The target, from Paenibacillus, is a protein containing a HicB-like antitoxin domain, and the sequence used here may be just one domain of it: MSKDIEYYMNLPYTIEITKRNDGDGIYYFARVEELSGCHTDAPTIAEVIAELEEIQRDYLEIKLESGAEIIEPNEDLPSGQIPLRMPKTMHKQLLNAAKKEGVSANQFAVVHLAQALGIPGNTVGEKLKL

The starting design is a 69-residue minibinder: MTIREAVEEFLRRGGAEIRPPLFRIRVYRGRRITVVAVPPAPSDRQSSRWFPLGASVEEIAAFIEEALA

Predicted structure:
Amino acid sequence: MSKDIEYYMNLPYTIEITKRNDGDGIYYFARVEELSGCHTDAPTIAEVIAELEEIQRDYLEIKLESGAEIIEPNEDLPSGQIPLRMPKTMHKQLLNAAKKEGVSANQFAVVHLAQALGIPGNTVGEKLKL
Amino acid sequence: MTIREAVEEFLRRGGAEIRPPLFRIRVYRGRRITVVAVPPAPSDRQSSRWFPLGASVEEIAAFIEEALA
């Protein structure tokens, strides 16, 4: 038994904290990105971090006890490149639309993909230059 | 032991550890009950939730049943 609970608790899992404001007022939501369903919320950042650590330990202990697969964090990001195939007529339409806006086809596609994914910080003109 | 029976026993013991399969219940320092329930197969259901100290066995058991379904 070479991987125990302390092994996993010391891995560089990604912690995401989001401030939320809904019908219950302002609170903080925190999750461990790589561990599906491992999350909690609390009224303050300090509380949400402390509680998430305890929940993460319980989550991982349950998985260890049940023999379930535990996803480990991966610091490598994908290349950012994918092969994209499309109908020839759609490809021509993409080239024409991008030319009309004064940007590359890649820039046009990235901006619209970012919108579809809800990626924040998208500034029209500036994102198109990427 | 059923999920309900395990929740009842854990609460009756004042939060003393009982190690039921697939879930944990703790009284967290802020006077609330924190529940973690993790199914053995991958799931995108919510795995954790907290309850006020007066929460019923039924509420807690219902969450665990949903999380493990």

The site on the target combines an acidic helix with a neighboring loop and strand. Along the helix, target Glu51, Asp58 and Glu65 pair with binder arginines, while target Ile55, Tyr59 and Ile62 offer a hydrophobic patch to binder Val36 and Val38. The target stretch from Ser36 to Asp41 supplies hydrogen bonds.

Every structure and outcome here reflects a prediction model's view of the interface, not a laboratory result. Each trial changes the template, meaning the best binder so far, and is judged against it.

Trial 1 changes arginine 24 to methionine and serine 48 to methionine. Arg24, on the binder's first strand, lies against target Asp58 and Ile62 and forms a salt bridge with Glu65. Ser48, on the third strand, hydrogen-bonds to the backbone of target His39 and touches Ile55. With these changes, the binder is predicted to hold the target more loosely. No reliable pose emerges. Both changes remove polar groups, and either could be responsible.

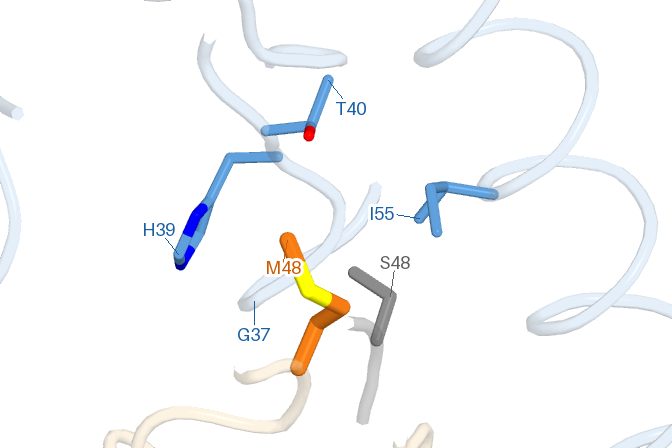
Serine 48 to methionine near target His39 and Ile55, with the old side chain gray, the new one orange and target residues blue. Here and below, any dashes link polar atoms that lie close in one sampled model; the text goes by what most predictions agree on, which may be fewer bonds.

Trial 2 changes arginine 24 to phenylalanine alone, at the same contact with target Asp58, Ile62 and Glu65. The variant shows a large loss in computed affinity, and the model cannot place it with confidence. An aromatic ring can cover a hydrophobic surface but cannot form a salt bridge, which suggests that the charge matters here.

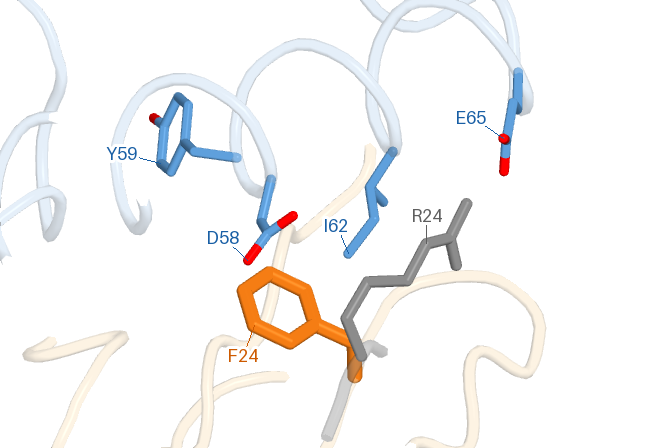
Arginine 24 to phenylalanine, with target Asp58, Ile62 and Glu65.

Trial 3 changes serine 47 to methionine on the third strand. Ser47 shares a backbone hydrogen bond with target Gly37 and rests against Gly37 and Tyr59. The change is predicted to enhance affinity, and the variant becomes the template. Met47 touches the same residues without the backbone bond. Its longer, nonpolar side chain probably fits against the target's tyrosine ring well enough to compensate.

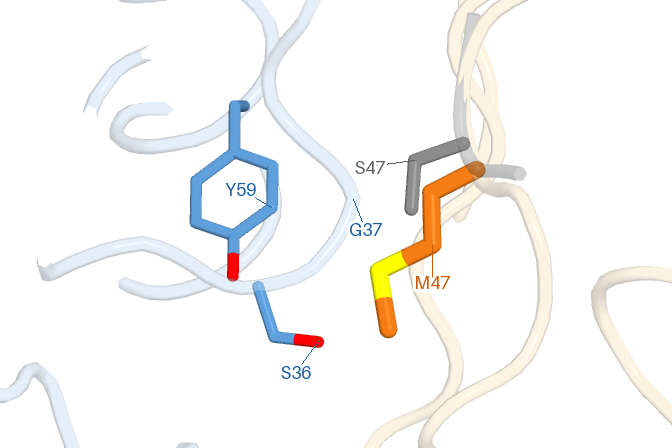
Serine 47 to methionine, with target Gly37 and Tyr59.

Trial 4 changes arginine 26 to glutamate and proline 40 to alanine. Arg26, on the first strand, forms a salt bridge with target Asp58, while loop residue Pro40 grazes target Ala68. In the prediction, this binder falls far short of the template and has no dependable pose. A negative charge facing the acidic helix is a plausible cause, though it is not tested alone.

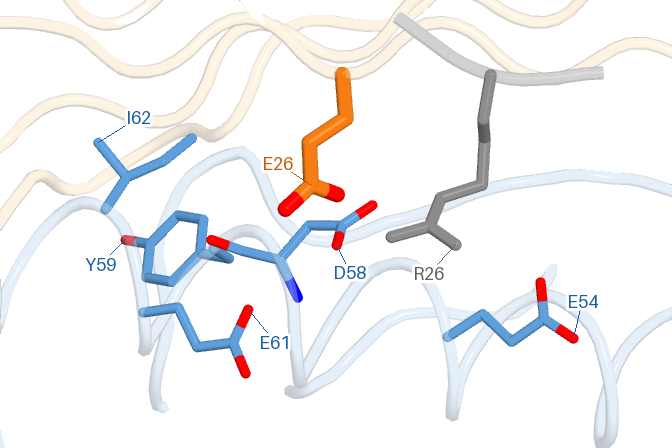
Overlay of arginine 26 to glutamate, with target Glu54, Asp58 and Glu61.

Trial 5 changes arginine 24 to glutamine and serine 43 to aspartate. Arg24 pairs with target Glu65, and the loop backbone at Ser43 hydrogen-bonds to target Ser36. Binding is predicted to be much looser, and the pose is uncertain. The aspartate may contribute, but every replacement of Arg24 so far removes its charge and accompanies a setback.

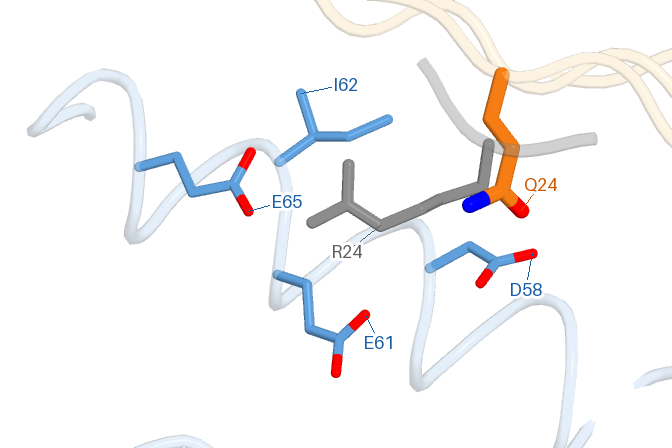
Arginine 24 to glutamine, with target Asp58, Ile62 and Glu65.

Trial 6 makes three loop changes: glycine 30 to leucine, proline 40 to arginine and arginine 45 to histidine. Gly30 has no consistent partner, while Pro40 and Arg45 only brush target Ala68 and Gly37, respectively. The result is a large loss in predicted affinity. No trustworthy pose is available, and such marginal contacts do not explain the loss.

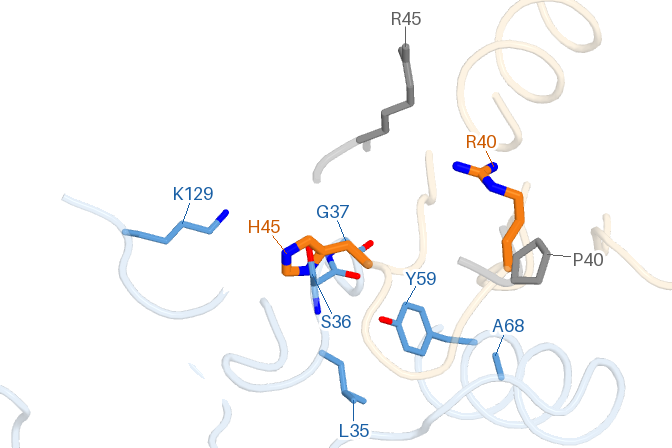
Overlay of proline 40 to arginine and arginine 45 to histidine, with target Ser36, Gly37 and Ala68.

Trial 7 changes phenylalanine 23 to methionine and tyrosine 28 to arginine, both on the first strand. Phe23 hardly reaches target Ile62. Tyr28 lies across target Ala50, Glu51 and Glu54 and hydrogen-bonds to the Glu51 backbone. The pair is predicted to lower affinity sharply, leaving the pose unresolved. Arginine might seem suited to these acidic neighbors, but its effect cannot be separated from the methionine's.

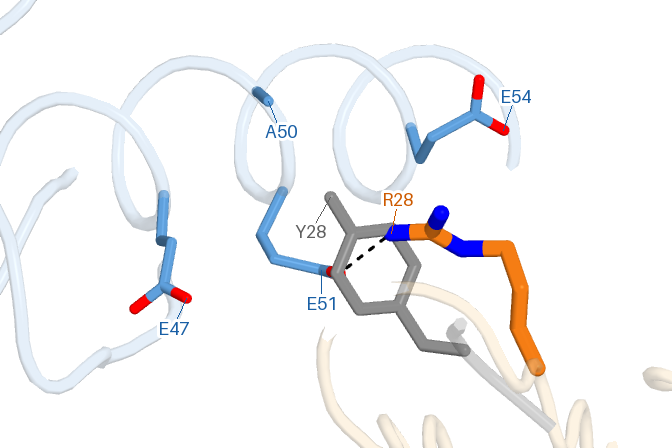
Tyrosine 28 to arginine, with target Ala50, Glu51 and Glu54.

Trial 8 changes tyrosine 28 to serine and arginine 45 to histidine, replacing the ring over target Ala50, Glu51 and Glu54 and a faint contact with target Gly37. The modelled binder outperforms the template, and both changes carry forward. Ser28 hydrogen-bonds to target Glu51, while His45 just grazes target Lys127. A small hydroxyl-bearing side chain may suit this polar spot better than a bulky ring, although neither change can claim the gain alone.

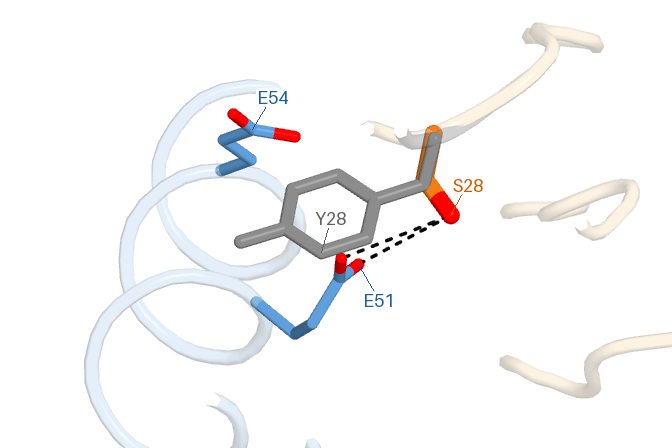
Overlay of tyrosine 28 to serine, with target Glu51 and Glu54.

Trial 9 changes only phenylalanine 23 to methionine, at its glancing contact with target Ile62. The binder is predicted to attach far more loosely, with no convincing pose. That contact does not explain the result; perhaps the ring supports the binder's own fold. This change could also account for trial 7, so arginine at binder position 28 remains an open question.

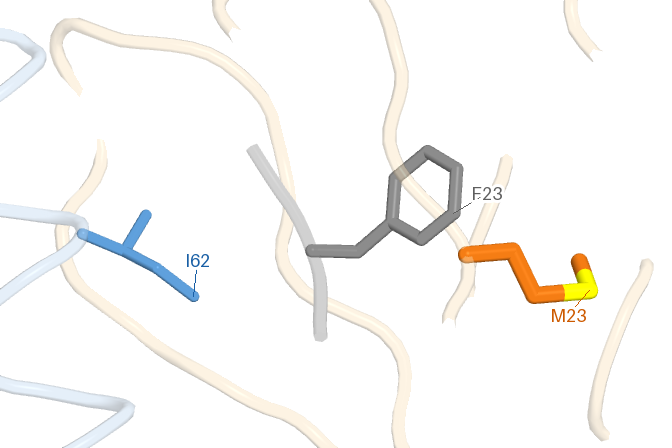
Overlay of phenylalanine 23 to methionine, with target Ile62.

Trial 10 changes arginine 29 to glutamate. This loop arginine touches target Ala50 and forms a salt bridge with Glu54. Computed affinity is essentially unchanged, and the template keeps Arg29. Glu29 puts a like charge near target Glu54, yet rests against it and hydrogen-bonds to it through the binder's backbone. Positive charge therefore seems dispensable here.

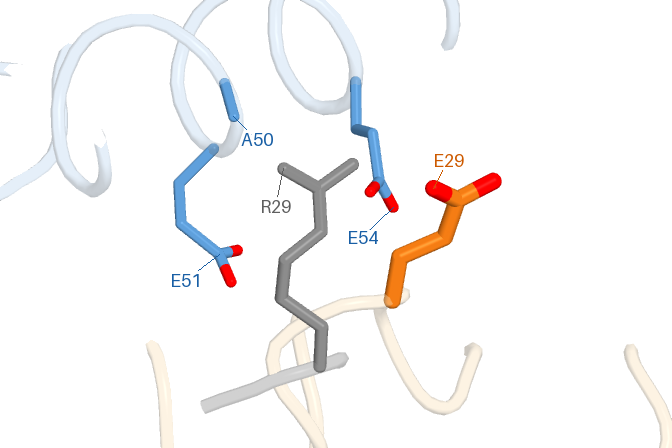
Arginine 29 to glutamate, with target Ala50 and Glu54.

Trial 11 changes proline 21 to glutamate and serine 48 to alanine. Pro21, in a loop, lightly touches target Ile62 and Glu65. Ser48 hydrogen-bonds to the backbone of target Gly37 and His39 and contacts Ile55. The pair is predicted to be strongly affinity-lowering. The binder adopts a different pose, with Ala48 touching target Ile15 and sharing a backbone bond with it, and Glu21 lacking a steady partner. Losing either the serine's hydroxyl or the proline's rigidity could undermine the original arrangement.

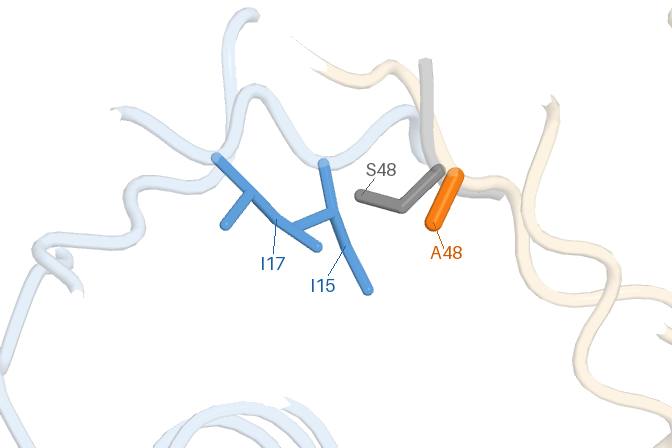
Overlay of serine 48 to alanine, with target Ile15 and Ile17.

Trial 12 changes glycine 30 to leucine, valine 38 to methionine and glutamine 46 to glycine, all in loops. Gly30 skims target Glu51, Val38 sits against target Tyr59, Ile62 and Lys63, and Gln46 leans on target His39. This binder is predicted to outperform the template and replaces it.

Leu30 now lies against target Glu47 and Glu51, Met38 keeps the valine's partners, and Gly46 shares a backbone hydrogen bond with target Ser36. Elsewhere, binder Arg29 gains a salt bridge with target Glu53, while binder Ser48 loses its bond to target His39. Fuller packing and a more adaptable backbone may both help, but their effects are not separated. Leu30 and His45 both appeared in trial 6, so a rejected combination need not rule out its parts.

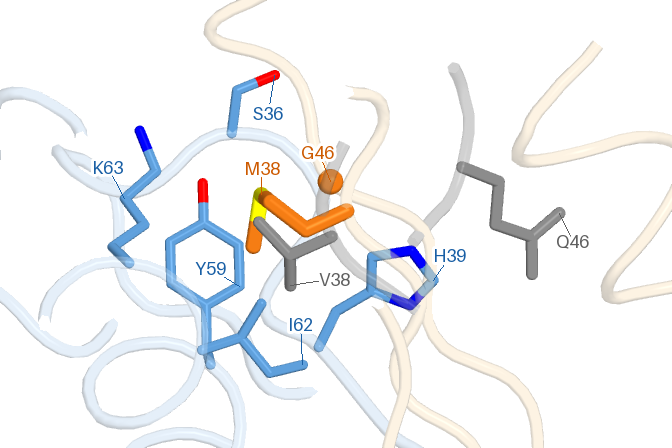
Valine 38 to methionine and glutamine 46 to glycine, with target Ser36, His39, Tyr59, Ile62 and Lys63.

Trial 13 changes arginine 29 to proline. In this template, Arg29 forms salt bridges with target Glu53 and Glu54, rests on Glu54 and bonds to it through the binder's backbone. Predicted binding is looser. Pro29 retains only the packing, although neighboring Leu30 gains a backbone bond to target Glu51. Since glutamate was tolerated here, proline's missing amide hydrogen or its rigid ring is a likelier cause than the lost charge.

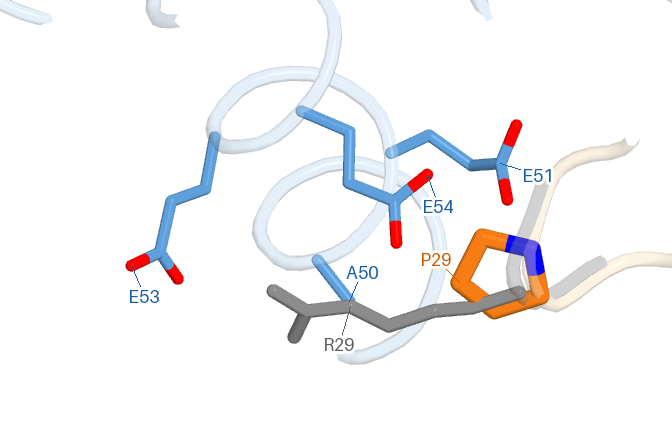
Arginine 29 to proline, with target Glu51, Glu53 and Glu54.

Trial 14 combines arginine 29 to proline with proline 42 to alanine. Arg29 engages target Glu53 and Glu54, whereas loop residue Pro42 makes no lasting target contact. The variant shows a loss in computed affinity. Pro29 again merely touches target Glu54, and Ala42 finds no partner, so it apparently offers little compensation.

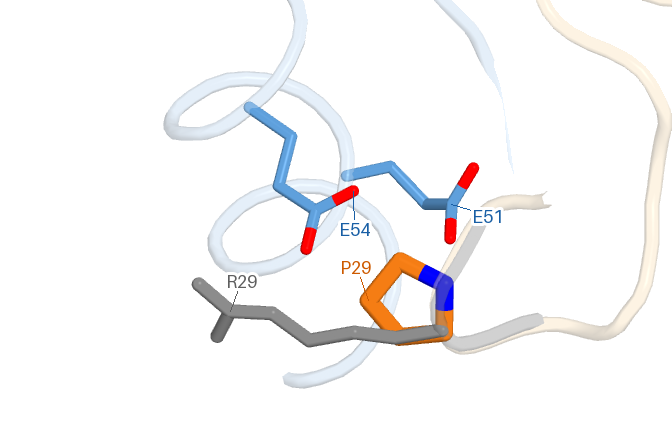
Overlay of arginine 29 to proline, with target Glu51 and Glu54.

Trial 15 changes arginine 29 to proline, proline 42 to alanine and glycine 54 to aspartate. Of these binder loop residues, only Arg29 steadily contacts the target, at Glu53 and Glu54. The set is predicted to lower affinity. Binder Ala42 and Asp54 stay unengaged, and Pro29 lacks the arginine's polar bonds, making it the probable cause again.

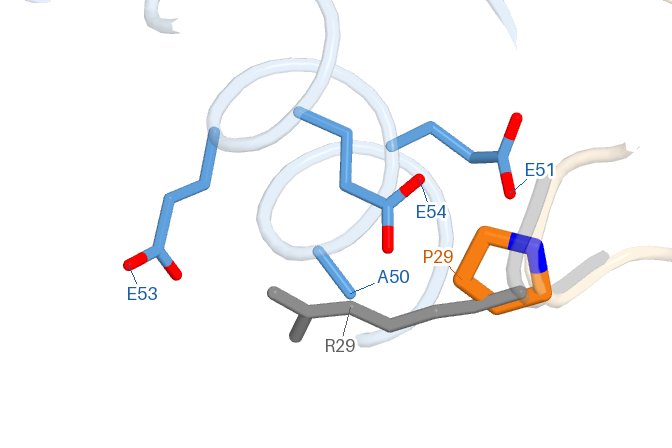
Arginine 29 to proline, with target Ala50, Glu53 and Glu54.

Trial 16 changes arginine 32 to leucine on the second strand. Arg32 links the two parts of the site, hydrogen-bonding to the backbone of target Asp41 and forming a salt bridge with Glu51. The modelled binder underperforms the template by a wide margin. Leu32 scarcely reaches target Glu51, and its shorter, nonpolar side chain can make neither bond, which likely explains the drop.

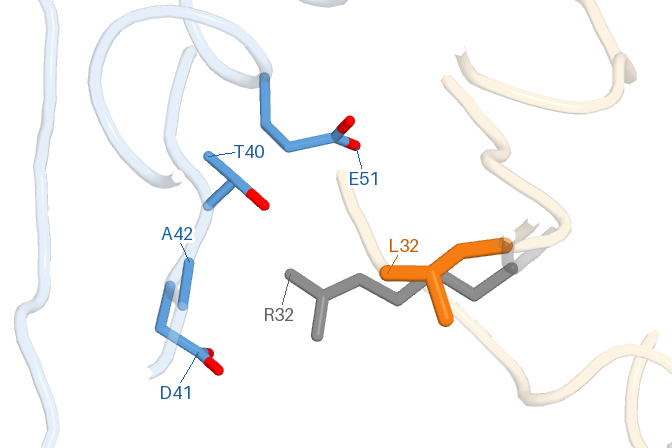
Arginine 32 to leucine, with target Asp41 and Glu51.

Trial 17 changes glycine 46 to serine, where the binder's backbone bonds to that of target Ser36. The variant is expected to bind much more loosely. Ser46 still hydrogen-bonds to the target Ser36 backbone, but the backbone-to-backbone pairing is gone, as is that between binder Ser48 and target Gly37. Glycine may permit a loop shape that a side chain disfavors.

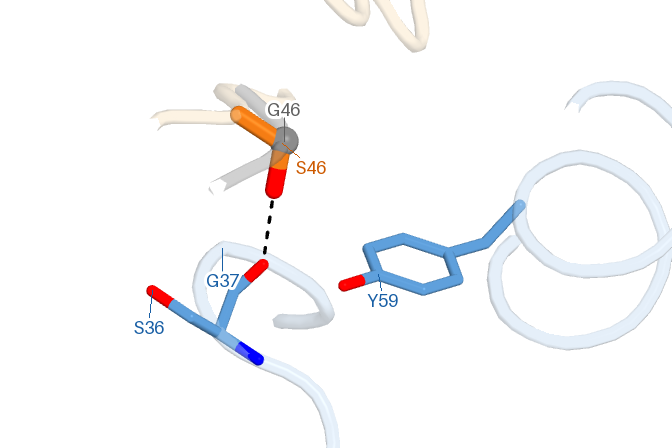
Glycine 46 to serine, with target Ser36 and Gly37.

Trial 18 changes arginine 32 to lysine, at the link between target Asp41 and Glu51. The prediction is a loss in affinity, milder than with leucine. Lys32 preserves both interactions, though binder Arg29 loses its salt bridge with target Glu53. Charge seems to supply only part of what is needed, and arginine's broader guanidinium group may offer better geometry.

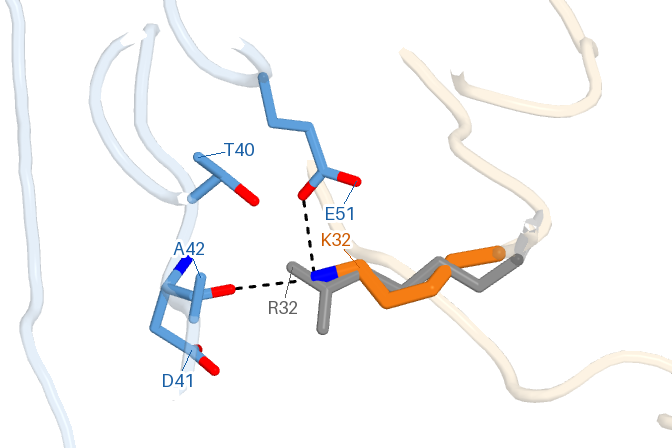
Overlay of arginine 32 to lysine, with target Asp41 and Glu51.

Trial 19 changes arginine 29 to proline and proline 40 to arginine. Arg29 pairs with target Glu53 and Glu54, while Pro40 has no regular partner in this template. The variant is predicted to be affinity-lowering. Arg40 gains no stable contact, and Pro29 keeps only its packing against target Glu54, so the cost probably comes from position 29, as in trial 13.

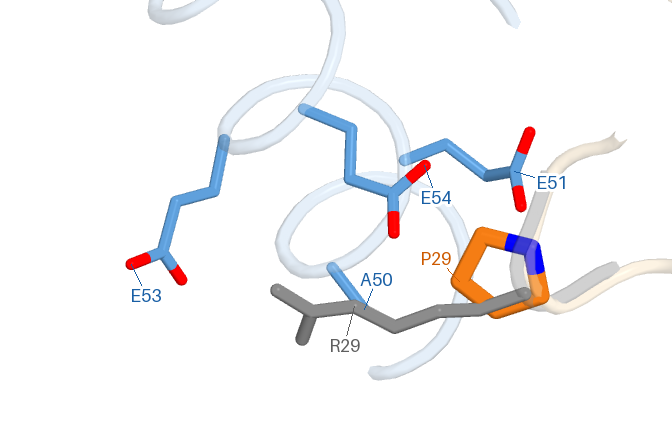
Arginine 29 to proline, with target Glu51, Glu53 and Glu54.

The best design overall comes from trial 12 and is predicted to bind far better than the start. It carries tyrosine 28 to serine, glycine 30 to leucine, valine 38 to methionine, arginine 45 to histidine, glutamine 46 to glycine and serine 47 to methionine.

Its sequence is: MTIREAVEEFLRRGGAEIRPPLFRIRVSRLRRITVVAMPPAPSDHGMSRWFPLGASVEEIAAFIEEALA

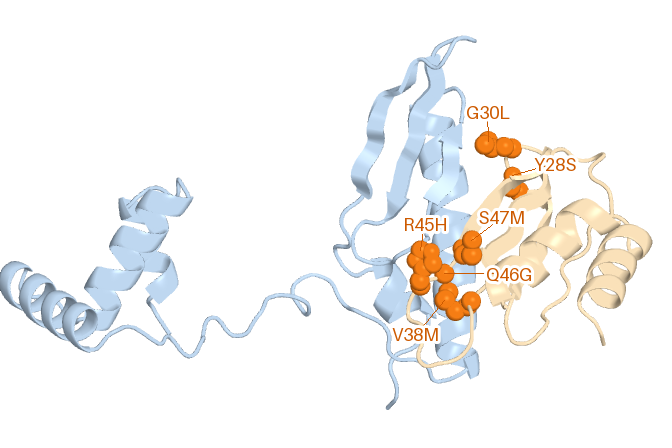
The whole final complex, with the target pale blue, the binder pale orange and side chains that differ from the start as orange spheres.

Against this target, the predictions favor arginines at binder positions 24, 26 and 32, facing target Glu65, Asp58 and Glu51. Single changes support this at 24 and 32, and even lysine falls short at 32. They favor nonpolar side chains around target Ile55, Tyr59 and Ile62, the patch covered by binder Val36 and Met38. Methionine at binder position 47 helps when introduced alone, although it is not among the final design's steady contacts. Beside the target's loop and strand, the preferred binder has glycine at 46 for backbone pairing, with His45, Ser48 and Trp50 supplying hydrogen bonds. Near target Glu51 it has a small polar Ser28 and a bulkier Leu30, both supported only in combinations.

The predictions argue against uncharged replacements for binder Arg24 or Arg32, adding a side chain at 46, and proline at 29, where the backbone appears to matter more than the charge. They also favor keeping binder Phe23, despite how little of the target it touches.